Student: What is the target, and where is its site?

Tutor: It is an RCK C-terminal domain-containing protein from a Candidatus Bathyarchaeota archaeon, possibly just one domain. The site lies mostly on strands and loops, mixing hydrophobic, polar and charged side chains.

Student: Here is the target sequence: MVLRDIEPHPVLNLAIKAAEETVAQACVTEGSPLVGKTLKEARVQDNTGMWVQVIKRGGKTLRPKGDSRIQNGDVLIASGYSKGVESFKKLASPEQTCQIEE

And here is the starting antibody Fv: VH: QVQLQQSGAEVKKPGESLKISCEASGYRFTSFYIGWVRQMPGKGLEWMGIIDPKKLETRYSPPFQGQVTITADRSITTAYLEWSSLKASDTAMYYCARGFPYGFFNKGNPWGQGTLVTVSS VL: DIQMTQSPDSLAVSLGERATINCESSQTLTEDDDEDNYLAWYQQKPGQPPKLLISWADFKASGVPDRFSGSGSGTSFTLTISSLQAEDVAVYYCQQFLKYTYTFGQGTRLEIK

In silico complex, binder last:
């Protein structure tokens, strides 16, 4: 079932299990290797096990397409395995934690 | 693997109460929504409502507001659909389905196998 | 509330031929100047729950054969099966996900001629 207008849940760190499917979000900061890459080039799923489902940019919700370019300030919302959450967040914001309303 | 297991078929009389269940496994229950869909015999799909299992908040499609109650129990990762007083017109197949917050999945979400509810005198 | 109307109600198509199913919404399924359409297509075979085929009007879900495609925008959308196979016999539903009511179309039954 496909739903809209429902905010993503916060990622819970204490209940995370290695193979458990979850949803996480990460903000893309200026120092991120993702900036300027397409989703195809970034290979987020291959590198983290998380699959980007939504990009939030400037208050809008964008469908991620393979040729969509990732920008500084994007919030990436992904599903995948819980053990991939930290590498996903680090890929998006490698130098410092960014604050996202969860 | 991700599964939604629904409770078994029910045969009831008008005026009786009923609570059917949808037990989720293989994923973090509070990270996804659970929706309920009705399919009357020979008819199409009707969205009934959803529950956010983290916040325990619900939204109902207008025809179902006040007609059913959707709840969840996080300790046993189970969502419920409940009638306080069944009508013959409640005879239908009922599906639960997992919903992704914030829009679209390209890998699809699981549906339960369905619970057939028959209400007759 | 957004009403979703499918046409035709039923359709018979020969194996290997193109099948086309239409869906009309009572209002635009985009938000402001957004190009993305909040429309999904489902396939339901007898005795089974529905299966997602297409989301965002034109994006195939994982595992969906290449012969399935979606198109359209605004209020008018189309599901196309380019070369009908026997396993494609099913009822097909469109669904809007722009508003919280998540309205389905009435369904289109597809059969082999």
């Amino acid at each position: 079932m496909v739903l809209r207008d429902i905010e993503p849940h916060p990622v819970l760190n204490l209940a995370i299990k290695a193979a458990e499917e979850t949803v996480a979000q990460a903000c893309v900061t200026e120092g991120s290797p993702l900036v300027g890459k397409t989703l195809k080039e970034a290979r987020v799923q291959d590198n983290t096990g998380m699959w980007v489902q939504v990009i939030k940019r400037g208050g809008k919700t964008l469908r991620p397409k393979g040729d969509s370019r990732i920008q500084n300030g994007d919030v990436l919302i992904a599903s995948g395995y819980s053990k991939g959450v930290e590498s996903f967040k680090k890929l998006a914001s490698p130098e410092q934690t960014c604050q996202i309303e969860e | 693997q991700v599964q939604l297991q629904q409770s078994g078929a029910e045969v009831k009389k008008p005026g009786e109460s009923l609570k059917i269940s949808c037990e989720a496994s293989g994923y973090r229950f509070t990270s996804f929504y659970i929706g309920w869909v009705r399919q009357m015999p020979g008819k199409g799909l009707e969205w009934m409502g959803i529950i956010d299992p983290k916040k325990l908040e619900t939204r109902y499609s207008p025809p179902f507001q006040g007609q059913v109650t959707i709840t969840a129990d996080r300790s046993i990762t189970t969502a419920y659909l409940e009638w306080s007083s069944l009508k013959a017109s409640d005879t239908a197949m009922y599906y639960c389905a997992r919903g992704f917050p914030y829009g679209f999945f390209n890998k699809g979400n699981p549906w339960g196998q369905g619970t057939l509810v028959t209400v007759s005198s | 509330d957004i009403q979703m109307t499918q046409s035709p109600d039923s359709l018979a198509v020969s194996l290997g031929e193109r099948a086309t199913i239409n869906c009309e919404s009572s209002q635009t399924l985009t938000e402001d100047d957004d190009e993305d359409n909040y429309l999904a297509w489902y396939q339901q075979k007898p005795g089974q729950p529905p299966k997602l085929l297409i989301s965002w009007a034109d994006f195939k879900a994982s595992g969906v054969p290449d012969r399935f495609s979606g198109s359209g925008s605004g209020t008018s959308f189309t599901l196309t099966i380019s070369s009908l196979q026997a396993e494609d016999v099913a009822v097909y539903y469109c669904q809007q996900f722009l508003k919280y009511t998540y309205t389905f179309g009435q369904g289109t039954r597809l059969e082999i001629k």

Tutor: Antibody residues are marked HC or LC, for heavy or light chain, and numbered sequentially along each. The structures and binding changes are all a model's predictions, not measurements.

Student: What does HC Y102K + LC F59Q do?

Tutor: It is predicted to be neutral, so the start remains the current lead. CDR-H3 and CDR-L2 each trade a ring for a polar side chain, but neither design docks reliably enough to interpret contacts.

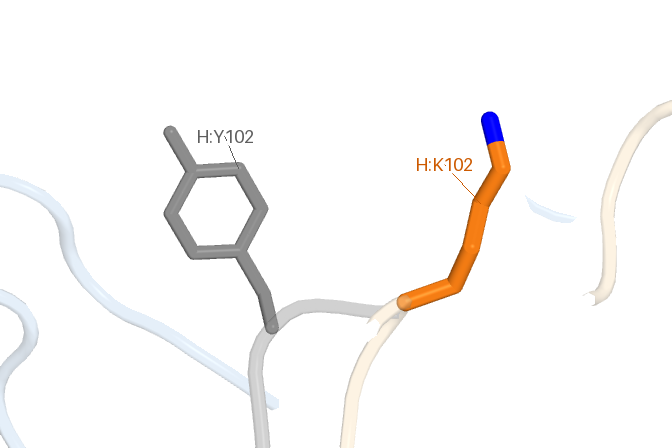
HC Y102K, overlaid with the old side chain gray and the new orange; target residues, blue elsewhere, are too distant to draw. Dashes in these pictures mark polar contacts in a single prediction; the description keeps to bonds found in a majority of the models.

Student: And HC F32H?

Tutor: This mutant is predicted to bind worse and is dropped. The CDR-H1 ring becomes smaller and more polar, but without a trustworthy pose the cause is unclear.

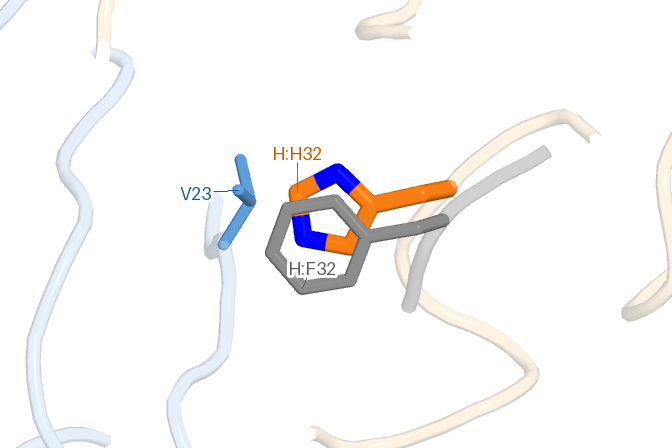
HC F32H in overlay, with target V23.

Student: What about HC T30Y + Y102W?

Tutor: A predicted loss, so we keep the start. Both changes add aromatic bulk, in CDR-H1 and CDR-H3, and placement remains too uncertain to blame either.

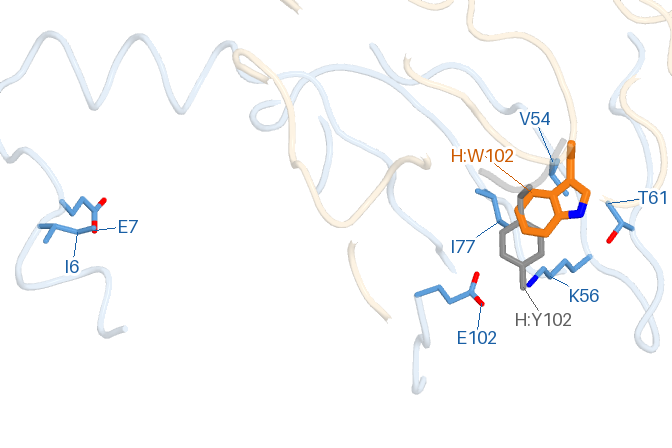
HC Y102W, with target residues including V54, K56 and I77.

Student: How does HC N109D fare?

Tutor: It is predicted to be beneficial and becomes the current lead. A pose now emerges, although the new CDR-H3 aspartate has no consistent target partner. Its charge might influence the loop's shape, but the contacts don't explain the gain.

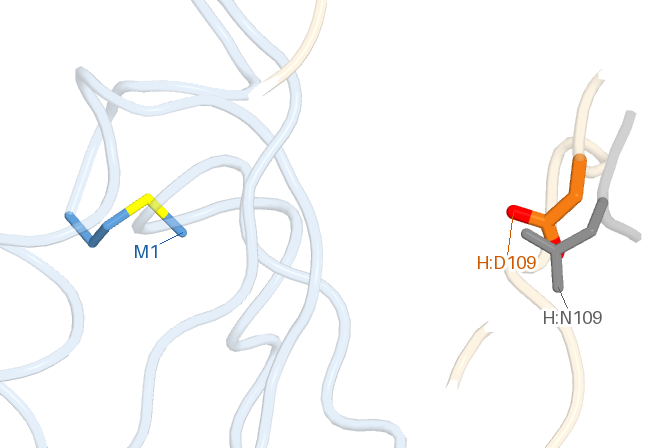
HC N109D, with target M1.

Student: What happens with HC F104N + N106E + K107F?

Tutor: The combination is predicted to be harmful and is set aside. These CDR-H3 residues only graze the target in the current lead: HC F104 at Q53, HC N106 at W51 and Q53, and HC K107 at Y81. The mutant has no dependable pose, perhaps because the loop's charge and shape both change.

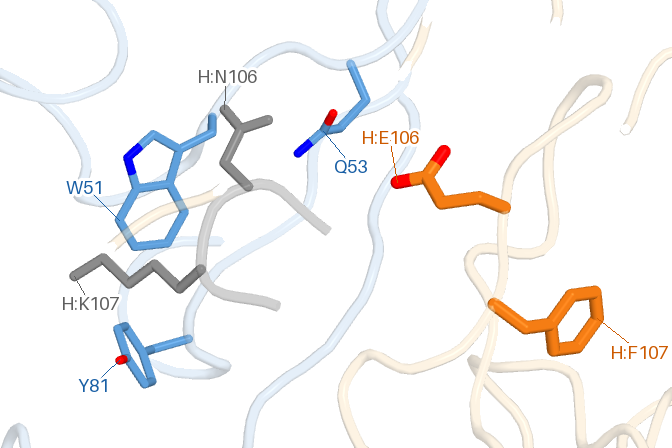
HC N106E + K107F on the earlier pose, with target W51, Q53 and Y81.

Student: And HC Y102F?

Tutor: It is predicted to bind far more weakly, so tyrosine stays. HC Y102 rests against target V54, K56 and I77, and removing just its hydroxyl leaves the docking uncertain. That suggests the polar tip matters, though these packing contacts don't show why.

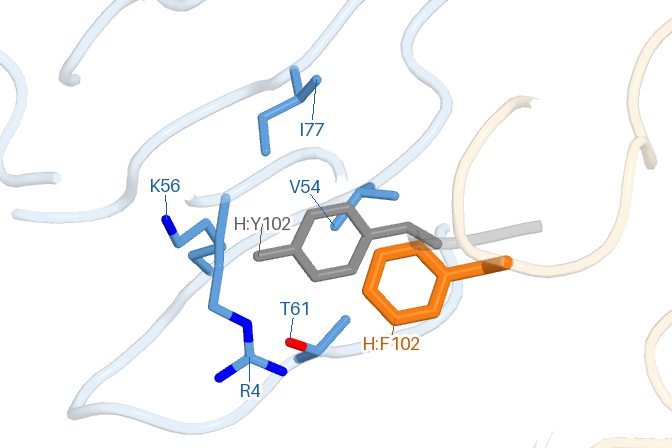
HC Y102F, with target residues including V54, K56 and I77.

Student: What comes of HC F104I + F105L?

Tutor: A predicted gain, and both are carried forward. HC I104 gives up a glancing contact with target Q53, while HC 105 moves from target E21 and S79 onto Q53. HC Y102 leaves target V54 to pack against V23 and hydrogen-bond to Q25, and the HC N106 backbone bonds to target Q53. Salt bridges from HC K54 to target E102 and LC D33 to target K60 disappear. Smaller aliphatic side chains may let CDR-H3 settle better against the strands.

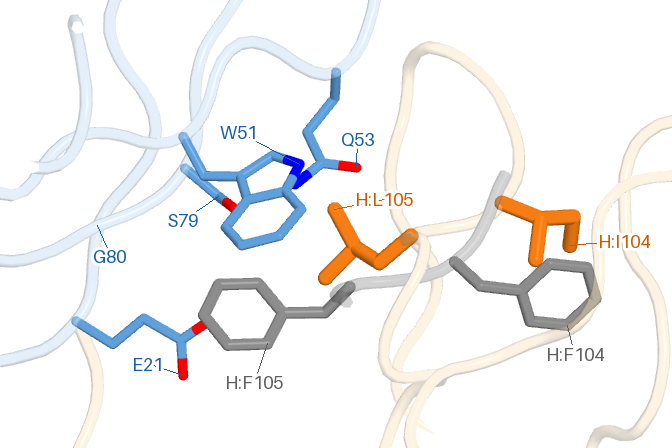
HC F104I + F105L, with target residues including E21, Q53 and S79.

Student: How about HC S31A + LC D36N + LC F59R?

Tutor: This mutant is predicted to bind more tightly and becomes the current lead. HC A31 loses serine's hydrogen bond to target T22 but still touches V23. In CDR-L1, LC N36 gives up a salt bridge to target R63, still packs there, and bonds to the target T61 backbone as LC D34 lets go of it. LC R59 bonds to the target P64 backbone, despite bringing positive charge near R63. The new backbone bonds may outweigh the costs, but no single change can take credit.

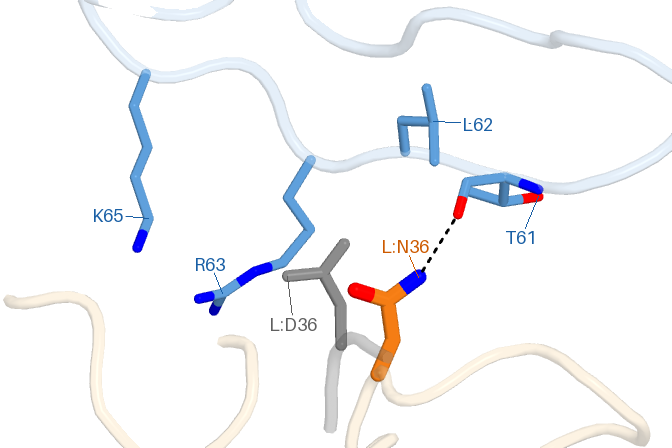
LC D36N, with target T61, L62, R63 and K65.

Student: What does HC R28K + K107F do?

Tutor: It is predicted to be harmless but no better, so the current lead stands. HC K28 retains the packing against target T22 and the bond to E21, which uses only backbone atoms. HC F107 loses a salt bridge to target E21. Nearby packing rearranges, with HC F100 reaching target I77, which may compensate.

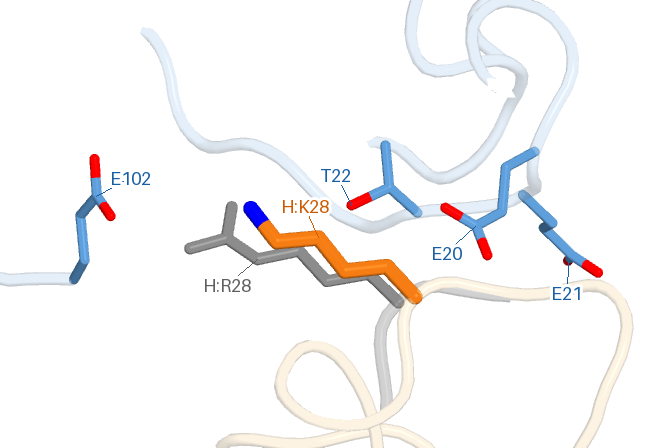
HC R28K, with target E20, E21, T22 and E102.

Student: And HC R98K + LC D58R?

Tutor: That pair is predicted to be deleterious and is discarded. Lysine at HC 98 preserves the CDR-H3 salt bridge to target E21. Reversing the charge at LC 58 breaks the CDR-L2 bridge to target R63, and LC W56 loses its backbone bond there too. The reversal seems the likelier cause, though it isn't tested alone.

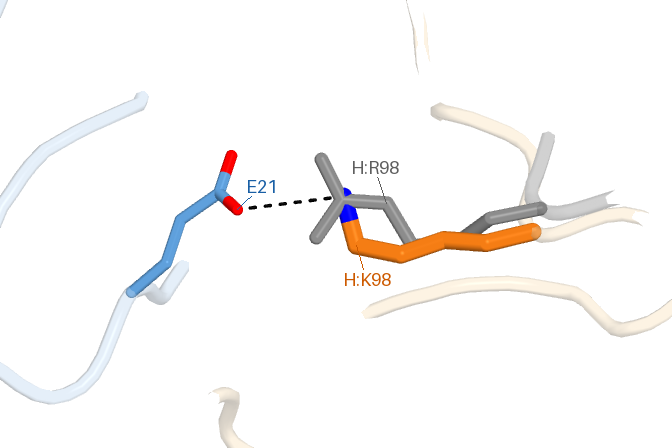
HC R98K, with target E21.

Student: What about LC D34V + F97D?

Tutor: These changes are predicted to be helpful together and join the current lead. LC D34 only brushes target T61, and valine finds no lasting partner. LC 97, in CDR-L3, has none before or after, so direct contacts leave this gain unexplained.

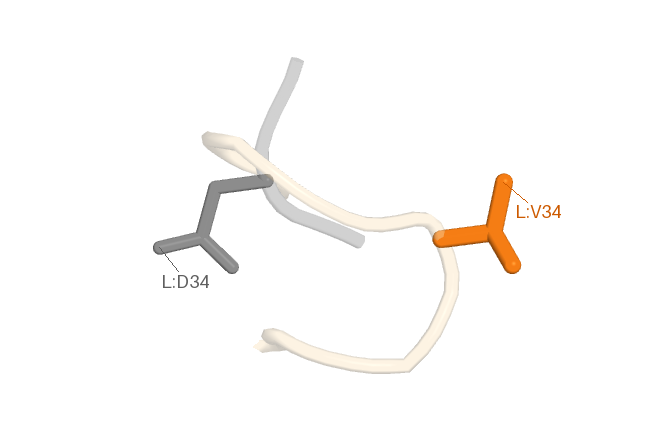
LC D34V in overlay, with no target residue near enough to draw.

Student: How does HC A31L + Y102V turn out?

Tutor: It is a large predicted loss, and neither is kept. HC L31 touches target T22 as well as V23, but HC V102 loses tyrosine's packing against target V23 and I77 and its bond to Q25. The pose shifts, separating HC F32 from target E21 and T22, and HC N106 from target W51. Valine plausibly lacks the necessary reach and hydroxyl, though leucine's bulk may contribute.

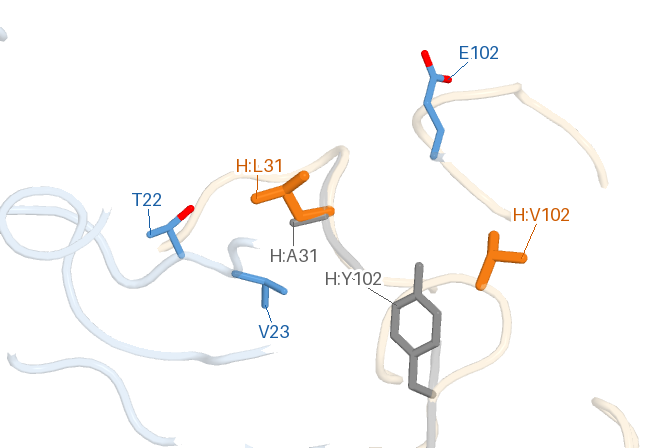
HC A31L + Y102V in overlay, with target T22, V23 and E102.

Student: And HC F100Y + HC L105F + LC E35L?

Tutor: Binding is predicted to be far worse, so the current lead holds. HC 100 leaves target V23 and Q53 and merely skims E21, HC 105 loses target Q53, and LC 35 loses its salt bridge to target K65. HC Y102 also stops hydrogen-bonding to target Q25. Extra bulk may unseat CDR-H3 just as CDR-L1 loses a charged anchor.

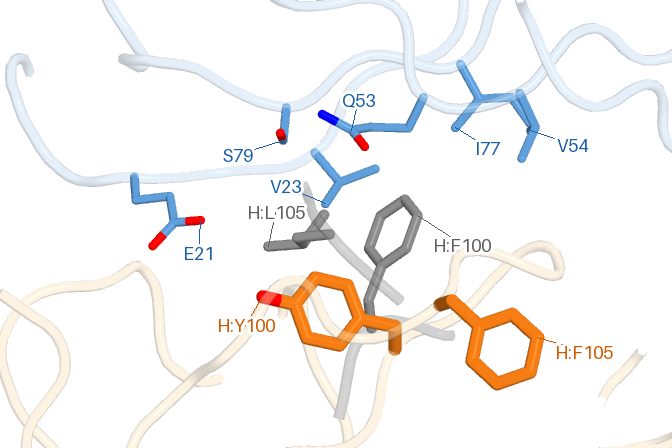
HC F100Y + L105F, with target residues including E21, V23 and Q53.

Student: What follows from HC G26R + HC R98Y + LC D33S?

Tutor: The mutant is predicted to be strongly deleterious and is dropped. In the current lead, target E21 is held by the HC G26 backbone and an HC R98 salt bridge, while LC D33 has no stable contact. The mutant cannot be placed reliably. Losing glycine's flexibility and arginine's charge may undo that grip.

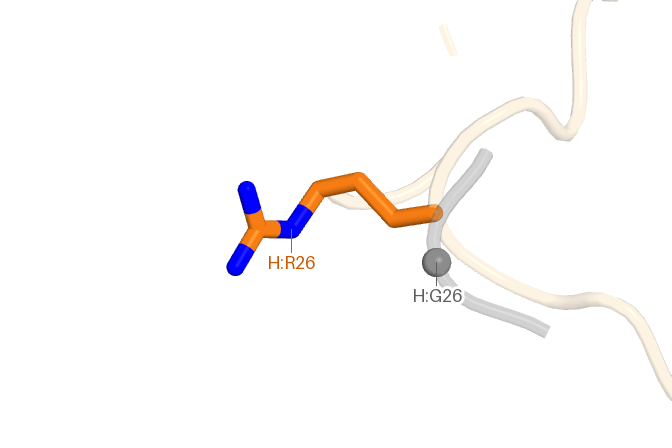
HC G26R on the earlier pose, with no target residue near enough to draw.

Student: What about HC A31S + L105G + N106G?

Tutor: It is predicted to bind more weakly and is not kept. HC S31 regains its hydrogen bond to target T22, but the glycines lose packing against target Q53 and W51, and HC K107 loses its bridge to target E21. Removing two side chains probably leaves CDR-H3 looser.

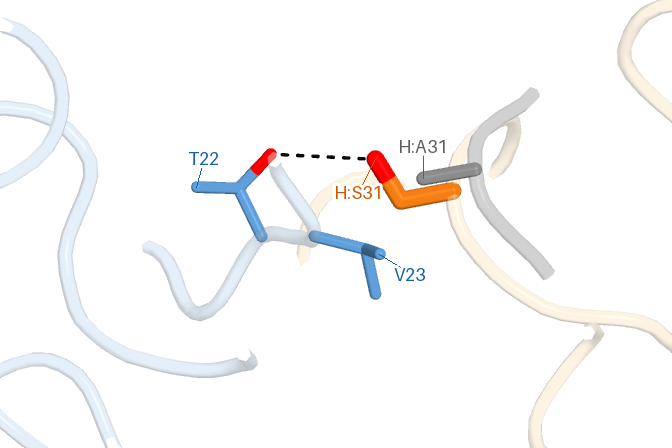
HC A31S, with target T22 and V23.

Student: Which design is best overall?

Tutor: The one carrying HC S31A + F104I + F105L + N109D and LC D34V + D36N + F59R + F97D. It is predicted to bind far better than the start, with a confidently modelled interface.

Its sequence is: VH: QVQLQQSGAEVKKPGESLKISCEASGYRFTAFYIGWVRQMPGKGLEWMGIIDPKKLETRYSPPFQGQVTITADRSITTAYLEWSSLKASDTAMYYCARGFPYGILNKGDPWGQGTLVTVSS VL: DIQMTQSPDSLAVSLGERATINCESSQTLTEDDVENNYLAWYQQKPGQPPKLLISWADRKASGVPDRFSGSGSGTSFTLTISSLQAEDVAVYYCQQDLKYTYTFGQGTRLEIK

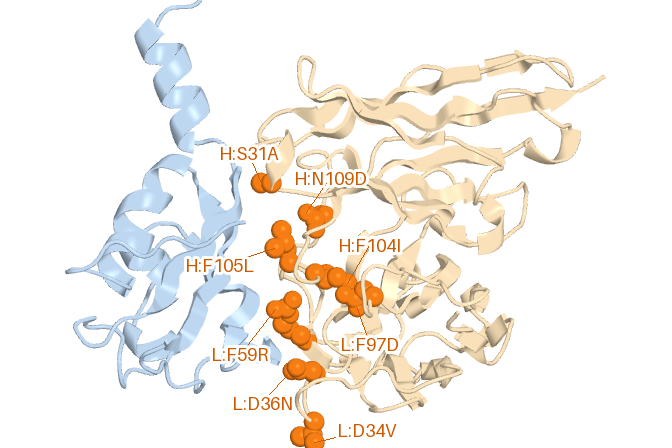
The final complex, with the target pale blue, the binder pale orange and changed side chains as orange spheres.

Student: So what does this target want from a binder?

Tutor: The predictions favor aromatic HC F32, F100 and Y102, plus small HC A31, around target V23, with the tyrosine also reaching target I77 and Q25. Aliphatic HC L105 and polar HC N106 cover target Q53 and W51. Target E21 takes backbone bonds from HC G26 and R28 and a positive charge at HC 98. Acidic LC D58 and E35 complement target R63 and K65, while LC N36 bonds to the nearby target backbone.

They disfavor removing the HC Y102 hydroxyl. Judging less certainly from combined changes, they also disfavor enlarging HC 100 and 105, reducing HC 105 and 106 to glycine, and removing or reversing the charges at HC 98, LC 35 and LC 58.